Mutating a minibinder against a clostridial DUF370 protein

The target was a DUF370 domain-containing protein from Clostridia.

Target sequence: MDLLHIGGDAMVDIGEVIAIVSRDTAMRSRDTRRAIDAAIGSGRIRSISDAPEKSYVLMERNGALTVWSSPIAAETLLKRAAGRVCALNE

Starting binder sequence: MWRRRRFRLTDGSILDIYSNDDGTFILEFRDDGRVRVRVESDDLFEAMYRVRRERRRRGIPVNSIEFLDDDSPIPNVTVQ

Modelled complex:
């Protein structure tokens, strides 16, 4: 089990991460904005901190979809996850 | 009209997201050029979750991470 720090005190299992979405994509893409709005409307969004979000982390947690609003840039989270995933897969 | 976004996952597999103007999504997960999982839904994030659940159920590796960084591609694709 590899842990990924997604901001504040939040550590998540990399194996539970579905996708990482940048704030820029969420702002530019109608489809992505609508998906985030749907997650808010269904109560699936969790905020990590009061800081403005830079990414959204889609998680499968307890057999359900959860979306974390993270203050860490999506590219940074991806680099953290990719390094850990590569080490485990070999 | 359908638009396609193609994402390469960290393990080299591909997720194609087809978006229709009517709000319908079709997701196709591919490895080795073959579609392994196909989901239709009107909720994009729920659809992505369903693809991952089906991969897990079928024993397809799920330790890849999808990076949704691109905007929709130019719409010129017809989806079955």
């Amino acid at each position: 089990m590899d842990l990924l720090h997604i901001g504040g005190d939040a550590m998540v299992d990399i194996g539970e991460v579905i996708a990482i979405v940048s704030r820029d994509t969420a702002m530019r893409s109608r489809d992505t904005r609508r998906a985030i709005d749907a997650a808010i409307g269904s109560g699936r969004i969790r905020s990590i901190s009061d800081a403005p979000e830079k990414s959204y982390v889609l998680m499968e947690r307890n057999g359900a979809l959860t979306v974390w609003s993270s203050p860490i840039a999506a590219e940074t989270l991806l680099k953290r996850a990719a390094g850990r995933v590569c080490a485990l897969n070999e | 009209m359908w638009r396609r976004r193609r994402f390469r996952l960290t393990d080299g597999s591909i997720l194609d997201i087809y978006s229709n103007d009517d709000g319908t999504f079709i997701l196709e997960f591919r490895d080795d050029g073959r579609v392994r999982v196909r989901v239709e839904s009107d909720d994009l994030f729920e659809a992505m979750y369903r693809v991952r659940r089906e991969r897990r159920r079928r024993g397809i590796p799920v330790n890849s991470i999808e990076f949704l960084d691109d905007d929709s591609p130019i719409p010129n694709v017809t989806v079955q």

All structures and binding effects here are computed estimates that only experiments could confirm.

When Arg5Gln was put into the starting binder, predicted affinity for the target fell sharply. Arg5, on the binder's first strand, had hydrogen bonded to target Thr32. Glutamine found no steady partner and the binder shifted, suggesting that arginine's reach or charge helped position it. The starting design remained the running best.

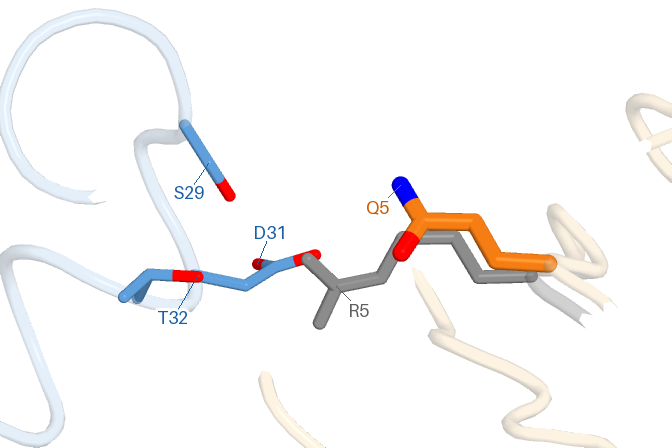
Arg5Gln, with the old side chain gray, the new one orange, and target Ser29, Asp31 and Thr32 blue. Dashes in these pictures mark polar contacts in a single prediction; the text counts only contacts that most of the models share.

The Leu44Ser/Arg53Leu variant was built from the running best. It was predicted to be much the weaker binder and was dropped. In the binder's first helix, Leu44 had rested against target Ala35, while Arg53 had no steady contact. The variant could not be placed reliably. Losing a nonpolar contact may have hurt, but neither mutation was tested alone.

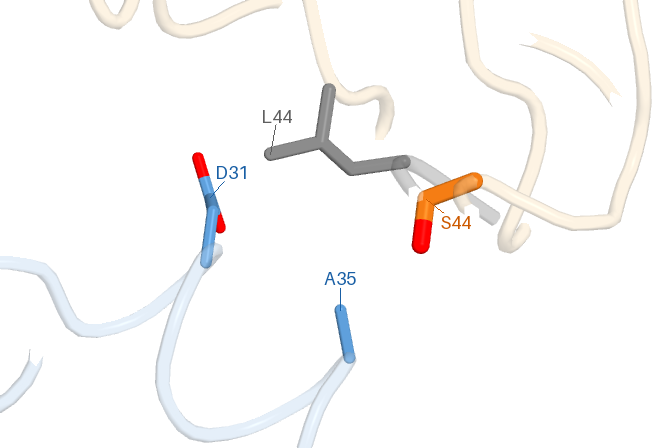
Leu44Ser beside target Asp31 and Ala35.

With Phe45Ile/Asn63His, the binder was predicted to grip the target far worse, and neither mutation was kept. Phe45, in the same helix, had nestled against target Ala35, Ile36 and Leu58, whereas binder loop residue Asn63 had no lasting partner. No convincing binding arrangement emerged. The lost ring was a plausible cause, though the pairing left that open.

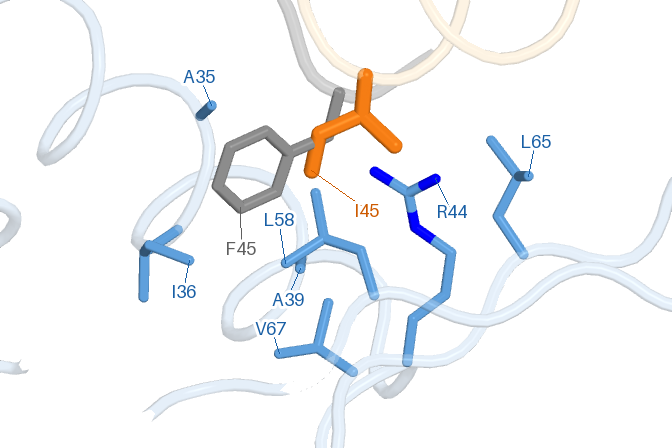
Phe45Ile among target residues including Ala35, Ile36 and Leu58.

Putting Tyr49Glu into the binder's helix lowered predicted affinity steeply, so tyrosine stayed. It had lain against target Ile18, Glu60, Gly63, Ala64 and Leu65, hydrogen bonding to the Gly63 backbone. The variant had no dependable placement. A negative charge probably suited neither the nonpolar side chains there nor the acidic Glu60.

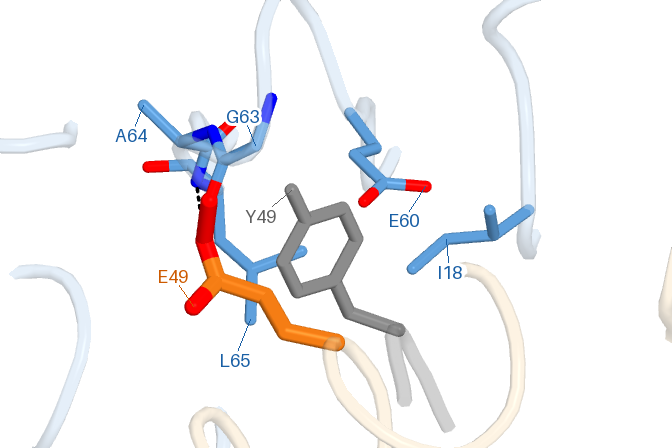
Tyr49Glu with target Ile18, Glu60, Gly63, Ala64 and Leu65.

The Glu66Val variant, also built from the starting design, was predicted to be the stronger binder. Position 66, on the binder's fifth strand, kept its backbone hydrogen bonds to target Ile18 and Ile20, and valine added packing against target Ala19. Binder Leu68 also gained a backbone bond to target Ser22. Valine favors strands, so it may have steadied this pairing while covering a nonpolar spot. This became the running best.

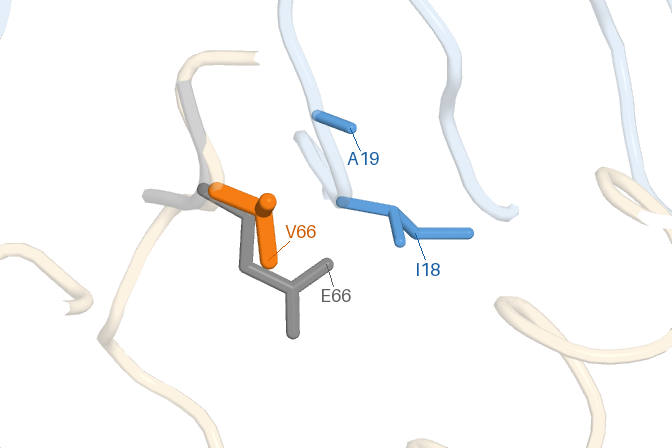
Glu66Val beside target Ile18 and Ala19.

With Arg3Asn/Phe45Met, the modelled grip was far worse, and the pair was discarded. On the binder's first strand, Asn3 lost arginine's salt bridge to target Asp31. Met45 still reached target Ala35 and Leu58, but no longer Val21 or Ile36. Either loss could have contributed.

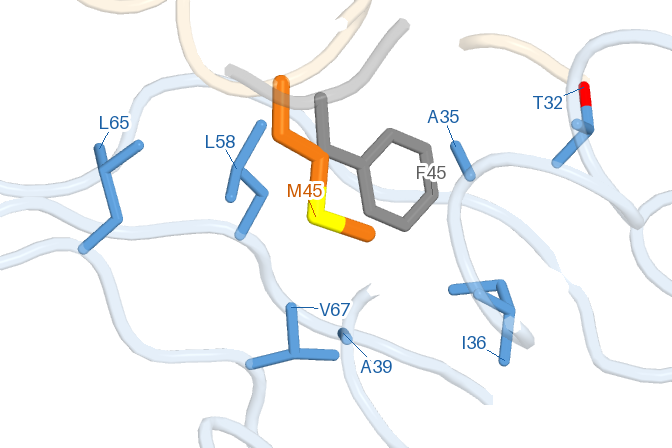
Phe45Met among target residues including Ala35, Ile36 and Leu58.

When Tyr49Leu went into the binder, predicted affinity rose. Leucine gave up the hydrogen bond to target Gly63 but kept the packing against Ile18, Glu60, Ala64 and Leu65. Binder Met48 and Arg52 gained packing against target Ile18 and Glu60, respectively. A smaller nonpolar side chain perhaps let the helix settle better. The mutation joined Glu66Val in the running best.

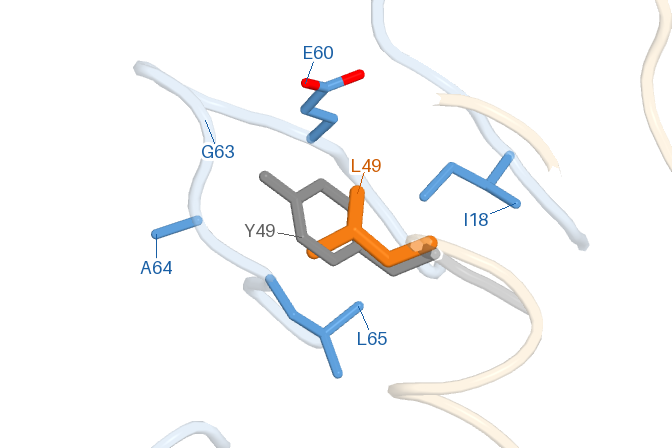
Tyr49Leu with target Ile18, Glu60, Gly63, Ala64 and Leu65.

The Arg3Leu variant was built from this new running best and was computed to be the weaker binder. Arg3 had formed a salt bridge with target Asp31 while lying near the like-charged target Arg30. Leucine made no steady contact. The attraction apparently outweighed the repulsion, and arginine stayed.

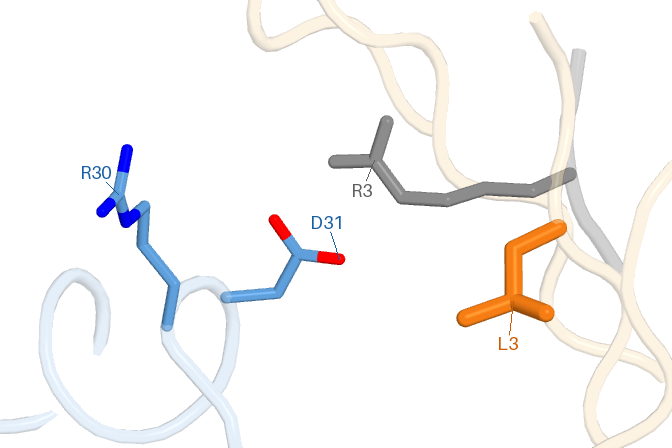
Arg3Leu near target Arg30 and Asp31.

With Phe45Ile alone, the binder was predicted to grip far worse. Phenylalanine had spanned target Ala35, Ile36, Leu58 and Val67, while isoleucine reached only Ala35 and Leu65. Being nonpolar seemed insufficient here, probably because a short, branched side chain could not fill the space the ring did. Phe45 was retained.

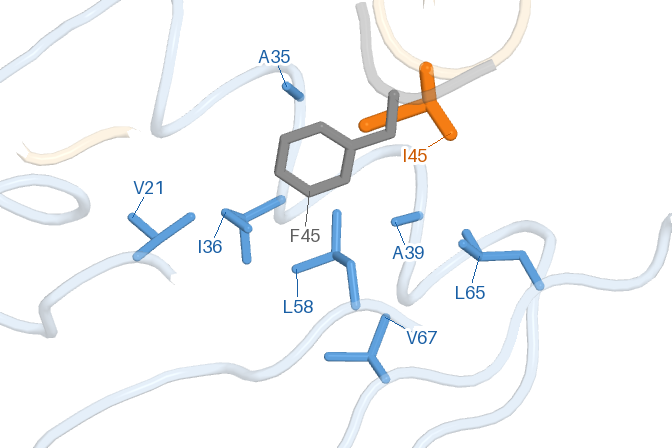
Phe45Ile among target residues including Ala35, Ile36, Leu58, Leu65 and Val67.

Putting Ser19Asn into the binder's second strand lowered predicted affinity, so serine stayed. Both residues hydrogen bonded to target Asp31, and asparagine also pressed against it. Although other contacts formed, binder Arg5 lost its bond to target Thr32, and binder Asp71 left target Ser29. The extra bulk may have disturbed its surroundings, but the contacts gave no clear explanation.

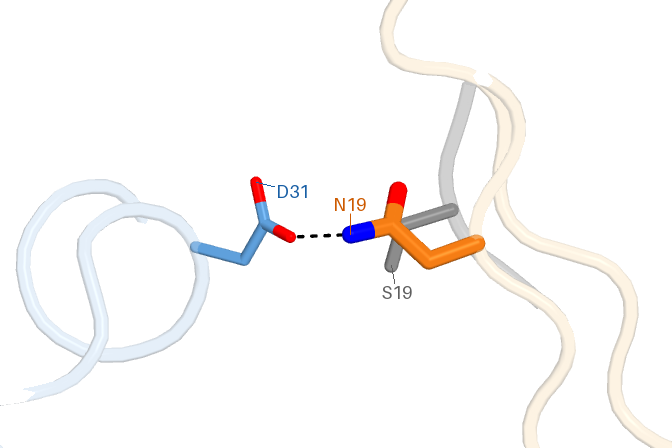
Ser19Asn beside target Asp31.

The Arg52Glu variant, made from the running best, was predicted to bind more weakly and was set aside. From the binder's helix, Arg52 had formed a salt bridge with target Glu60 and a hydrogen bond to the backbone of target Gly15. Glutamate kept only the packing against target Ile18, and the binder shifted, picking up contacts near the target's C-terminus. Repulsion from Glu60 was a likely reason.

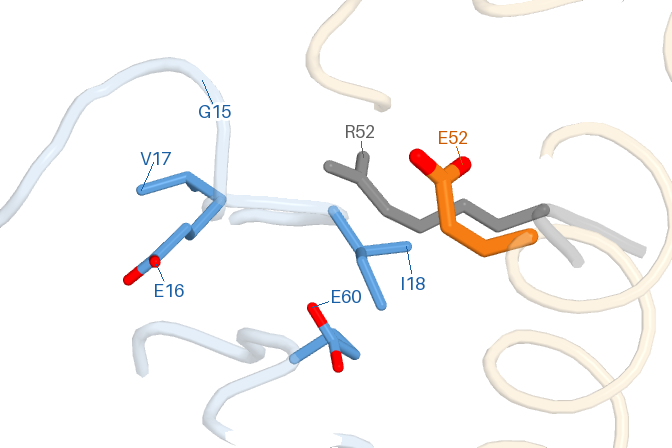
Arg52Glu with target Gly15, Glu16, Val17, Ile18 and Glu60.

With Glu46Leu, the binder's predicted grip was about the same. This helix position traded a salt bridge with target Arg44 for nonpolar contact with target Leu65. The exchange seemed roughly even, and the running best was unchanged.

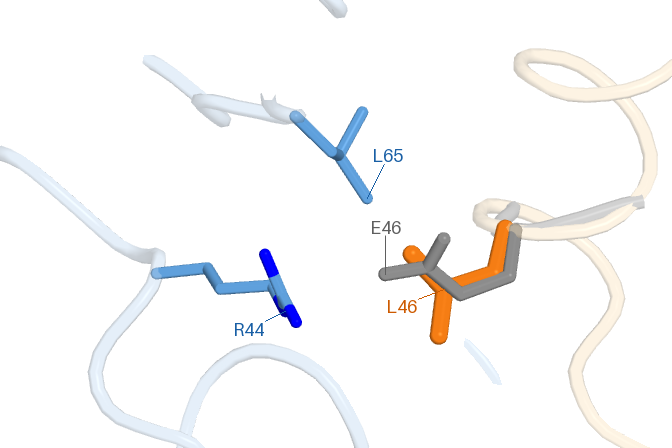
Glu46Leu near target Arg44 and Leu65.

When Ser19Lys/Phe67Val was put into the binder, predicted affinity fell, and the pair was dropped. Lys19 replaced serine's hydrogen bond to target Asp31 with a salt bridge, while binder Arg3 lost its own bridge there. On the fifth strand, Phe67 had covered target Ile20, Ala74, Glu75 and Leu78, but valine reached only Leu78. Competition for Asp31, reduced packing or both could have been responsible.

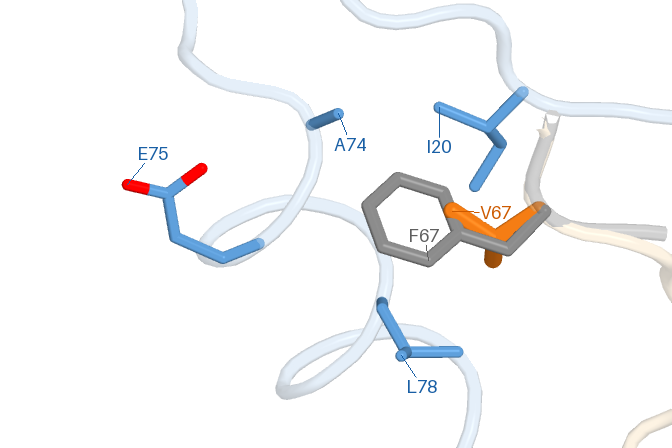
Phe67Val with target Ile20, Ala74, Glu75 and Leu78.

The Phe45Glu variant was built from the running best. It was modelled as by far the weaker binder and was not kept. Where the ring had met target Ala35, Ile36, Leu58 and Val67, glutamate yielded no reliable complex. Burying a charge in that greasy patch was probably too costly.

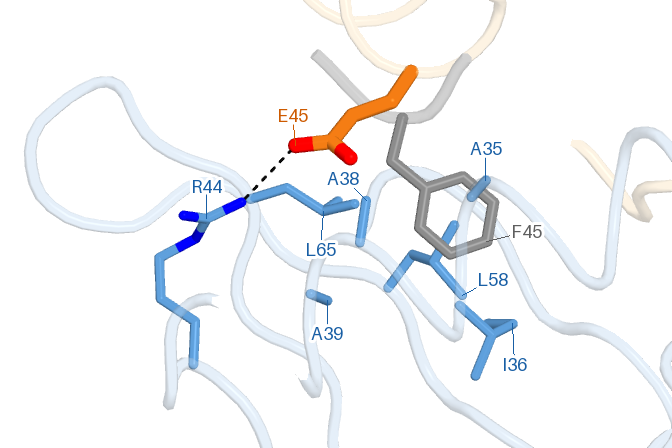
Phe45Glu among target residues including Ala35, Ile36 and Leu58.

With Phe25Trp, the binder was expected to grip about as well as before. On its third strand, either ring lay against target Asp31 and Arg34. Despite new contacts elsewhere, extra aromatic surface seemed to offer little beside these charged residues, and the mutation was not carried forward.

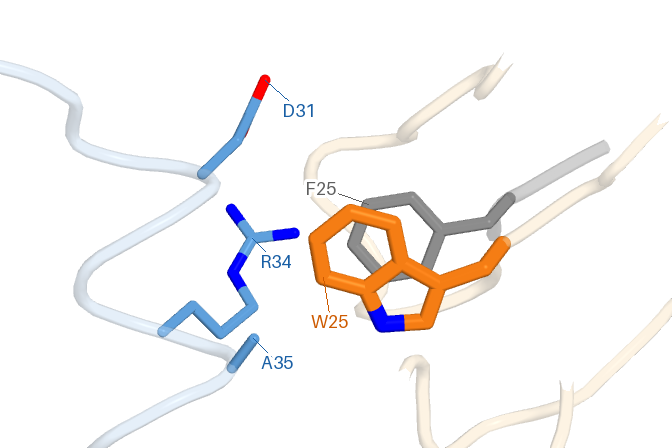
Phe25Trp beside target Asp31, Arg34 and Ala35.

Putting Phe25Leu/Phe67Leu into the binder raised predicted affinity. Leu25 kept contact with target Asp31 but not Arg34, and Leu67 kept target Ile20, Ala74 and Leu78 but not Glu75. Binder Asn20 gained a backbone hydrogen bond to target Arg30, Leu44 moved from target Ala35 to Thr32, and Phe45 reached target Val21, while binder Arg3 and Arg5 lost their links to target Asp31 and Thr32. Smaller side chains may have allowed a better overall fit, though neither mutation could be credited alone. Both entered the running best.

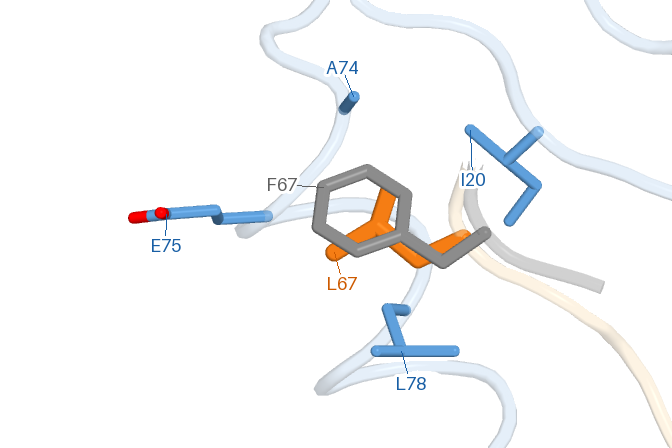
Phe67Leu with target Ile20, Ala74, Glu75 and Leu78.

The Phe45Tyr/Arg53Asn variant, built from that design, was predicted to be a much weaker binder and was discarded. Tyr45 hydrogen bonded to the backbone of target Met59 and Thr66 but lost phenylalanine's packing against Val21, Ala35 and Ile36. Asn53 lost the bond that arginine had by then formed to the backbone of target Gly63. The hydroxyl may have drawn the ring out of place, but the two effects were not separated.

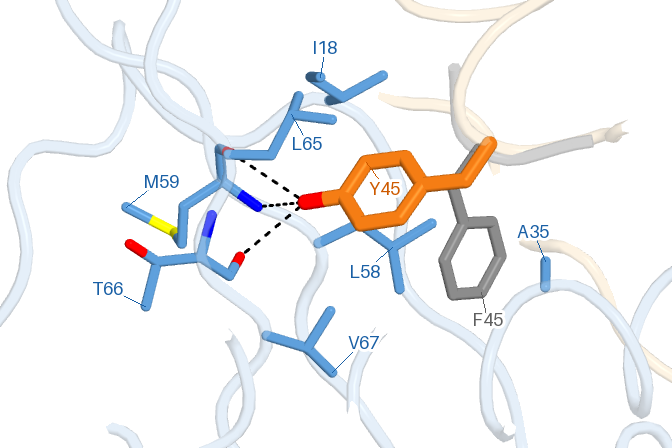
Phe45Tyr among target residues including Ala35, Leu58, Met59 and Thr66.

With Leu68Phe, the binder was predicted to grip worse, so leucine stayed on the fifth strand. Phenylalanine preserved the backbone bonds to target Ile20, Ser22 and Thr25 and the packing against Val21, and it added contact with target Ala19. Binder Leu44 lost touch with target Thr32, but the contacts did not clearly account for the decline.

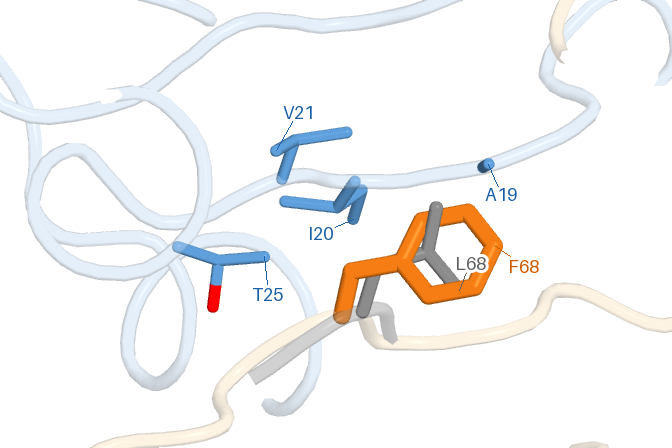
Leu68Phe with target Ala19, Ile20, Val21 and Thr25.

The best design overall carried Phe25Leu/Tyr49Leu/Glu66Val/Phe67Leu. It was predicted to bind far better than the starting design, with a confidently modelled interface.

Final binder sequence: MWRRRRFRLTDGSILDIYSNDDGTLILEFRDDGRVRVRVESDDLFEAMLRVRRERRRRGIPVNSIVLLDDDSPIPNVTVQ

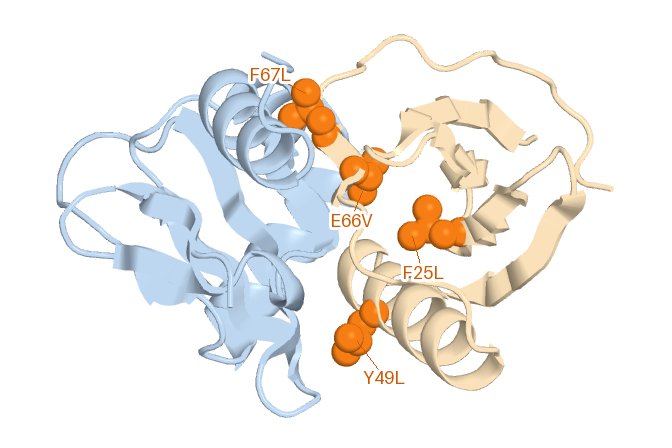
The whole final complex, with the target pale blue, the binder pale orange and side chains that differ from the start as orange spheres.

Against this target, the predictions favored a binder that paired a strand with the target's Ile18 to Ser22 stretch and laid a helix over the neighboring nonpolar patch. On the binder's strand, they preferred valine to glutamate at 66 and leucine to phenylalanine at 68. Leucine at 67, facing target Ile20, Ala74 and Leu78, was favored together with leucine at binder position 25. On the helix, they called for phenylalanine at 45 against target Ala35, Ile36 and Leu58, a compact nonpolar leucine at 49, and arginine at 52 opposite target Glu60. Near the target's polar Ser29 to Thr32 segment, they favored keeping binder Arg5 and the small Ser19, along with Arg3, although its salt bridge was absent from the final model.

Binder positions 25 and 46 tolerated tryptophan and leucine, respectively, without predicted gain. The predictions argued against negative charge at binder positions 45, 49 and 52, against giving up the Phe45 ring, and against assuming that a bigger side chain with more contacts would bind more tightly.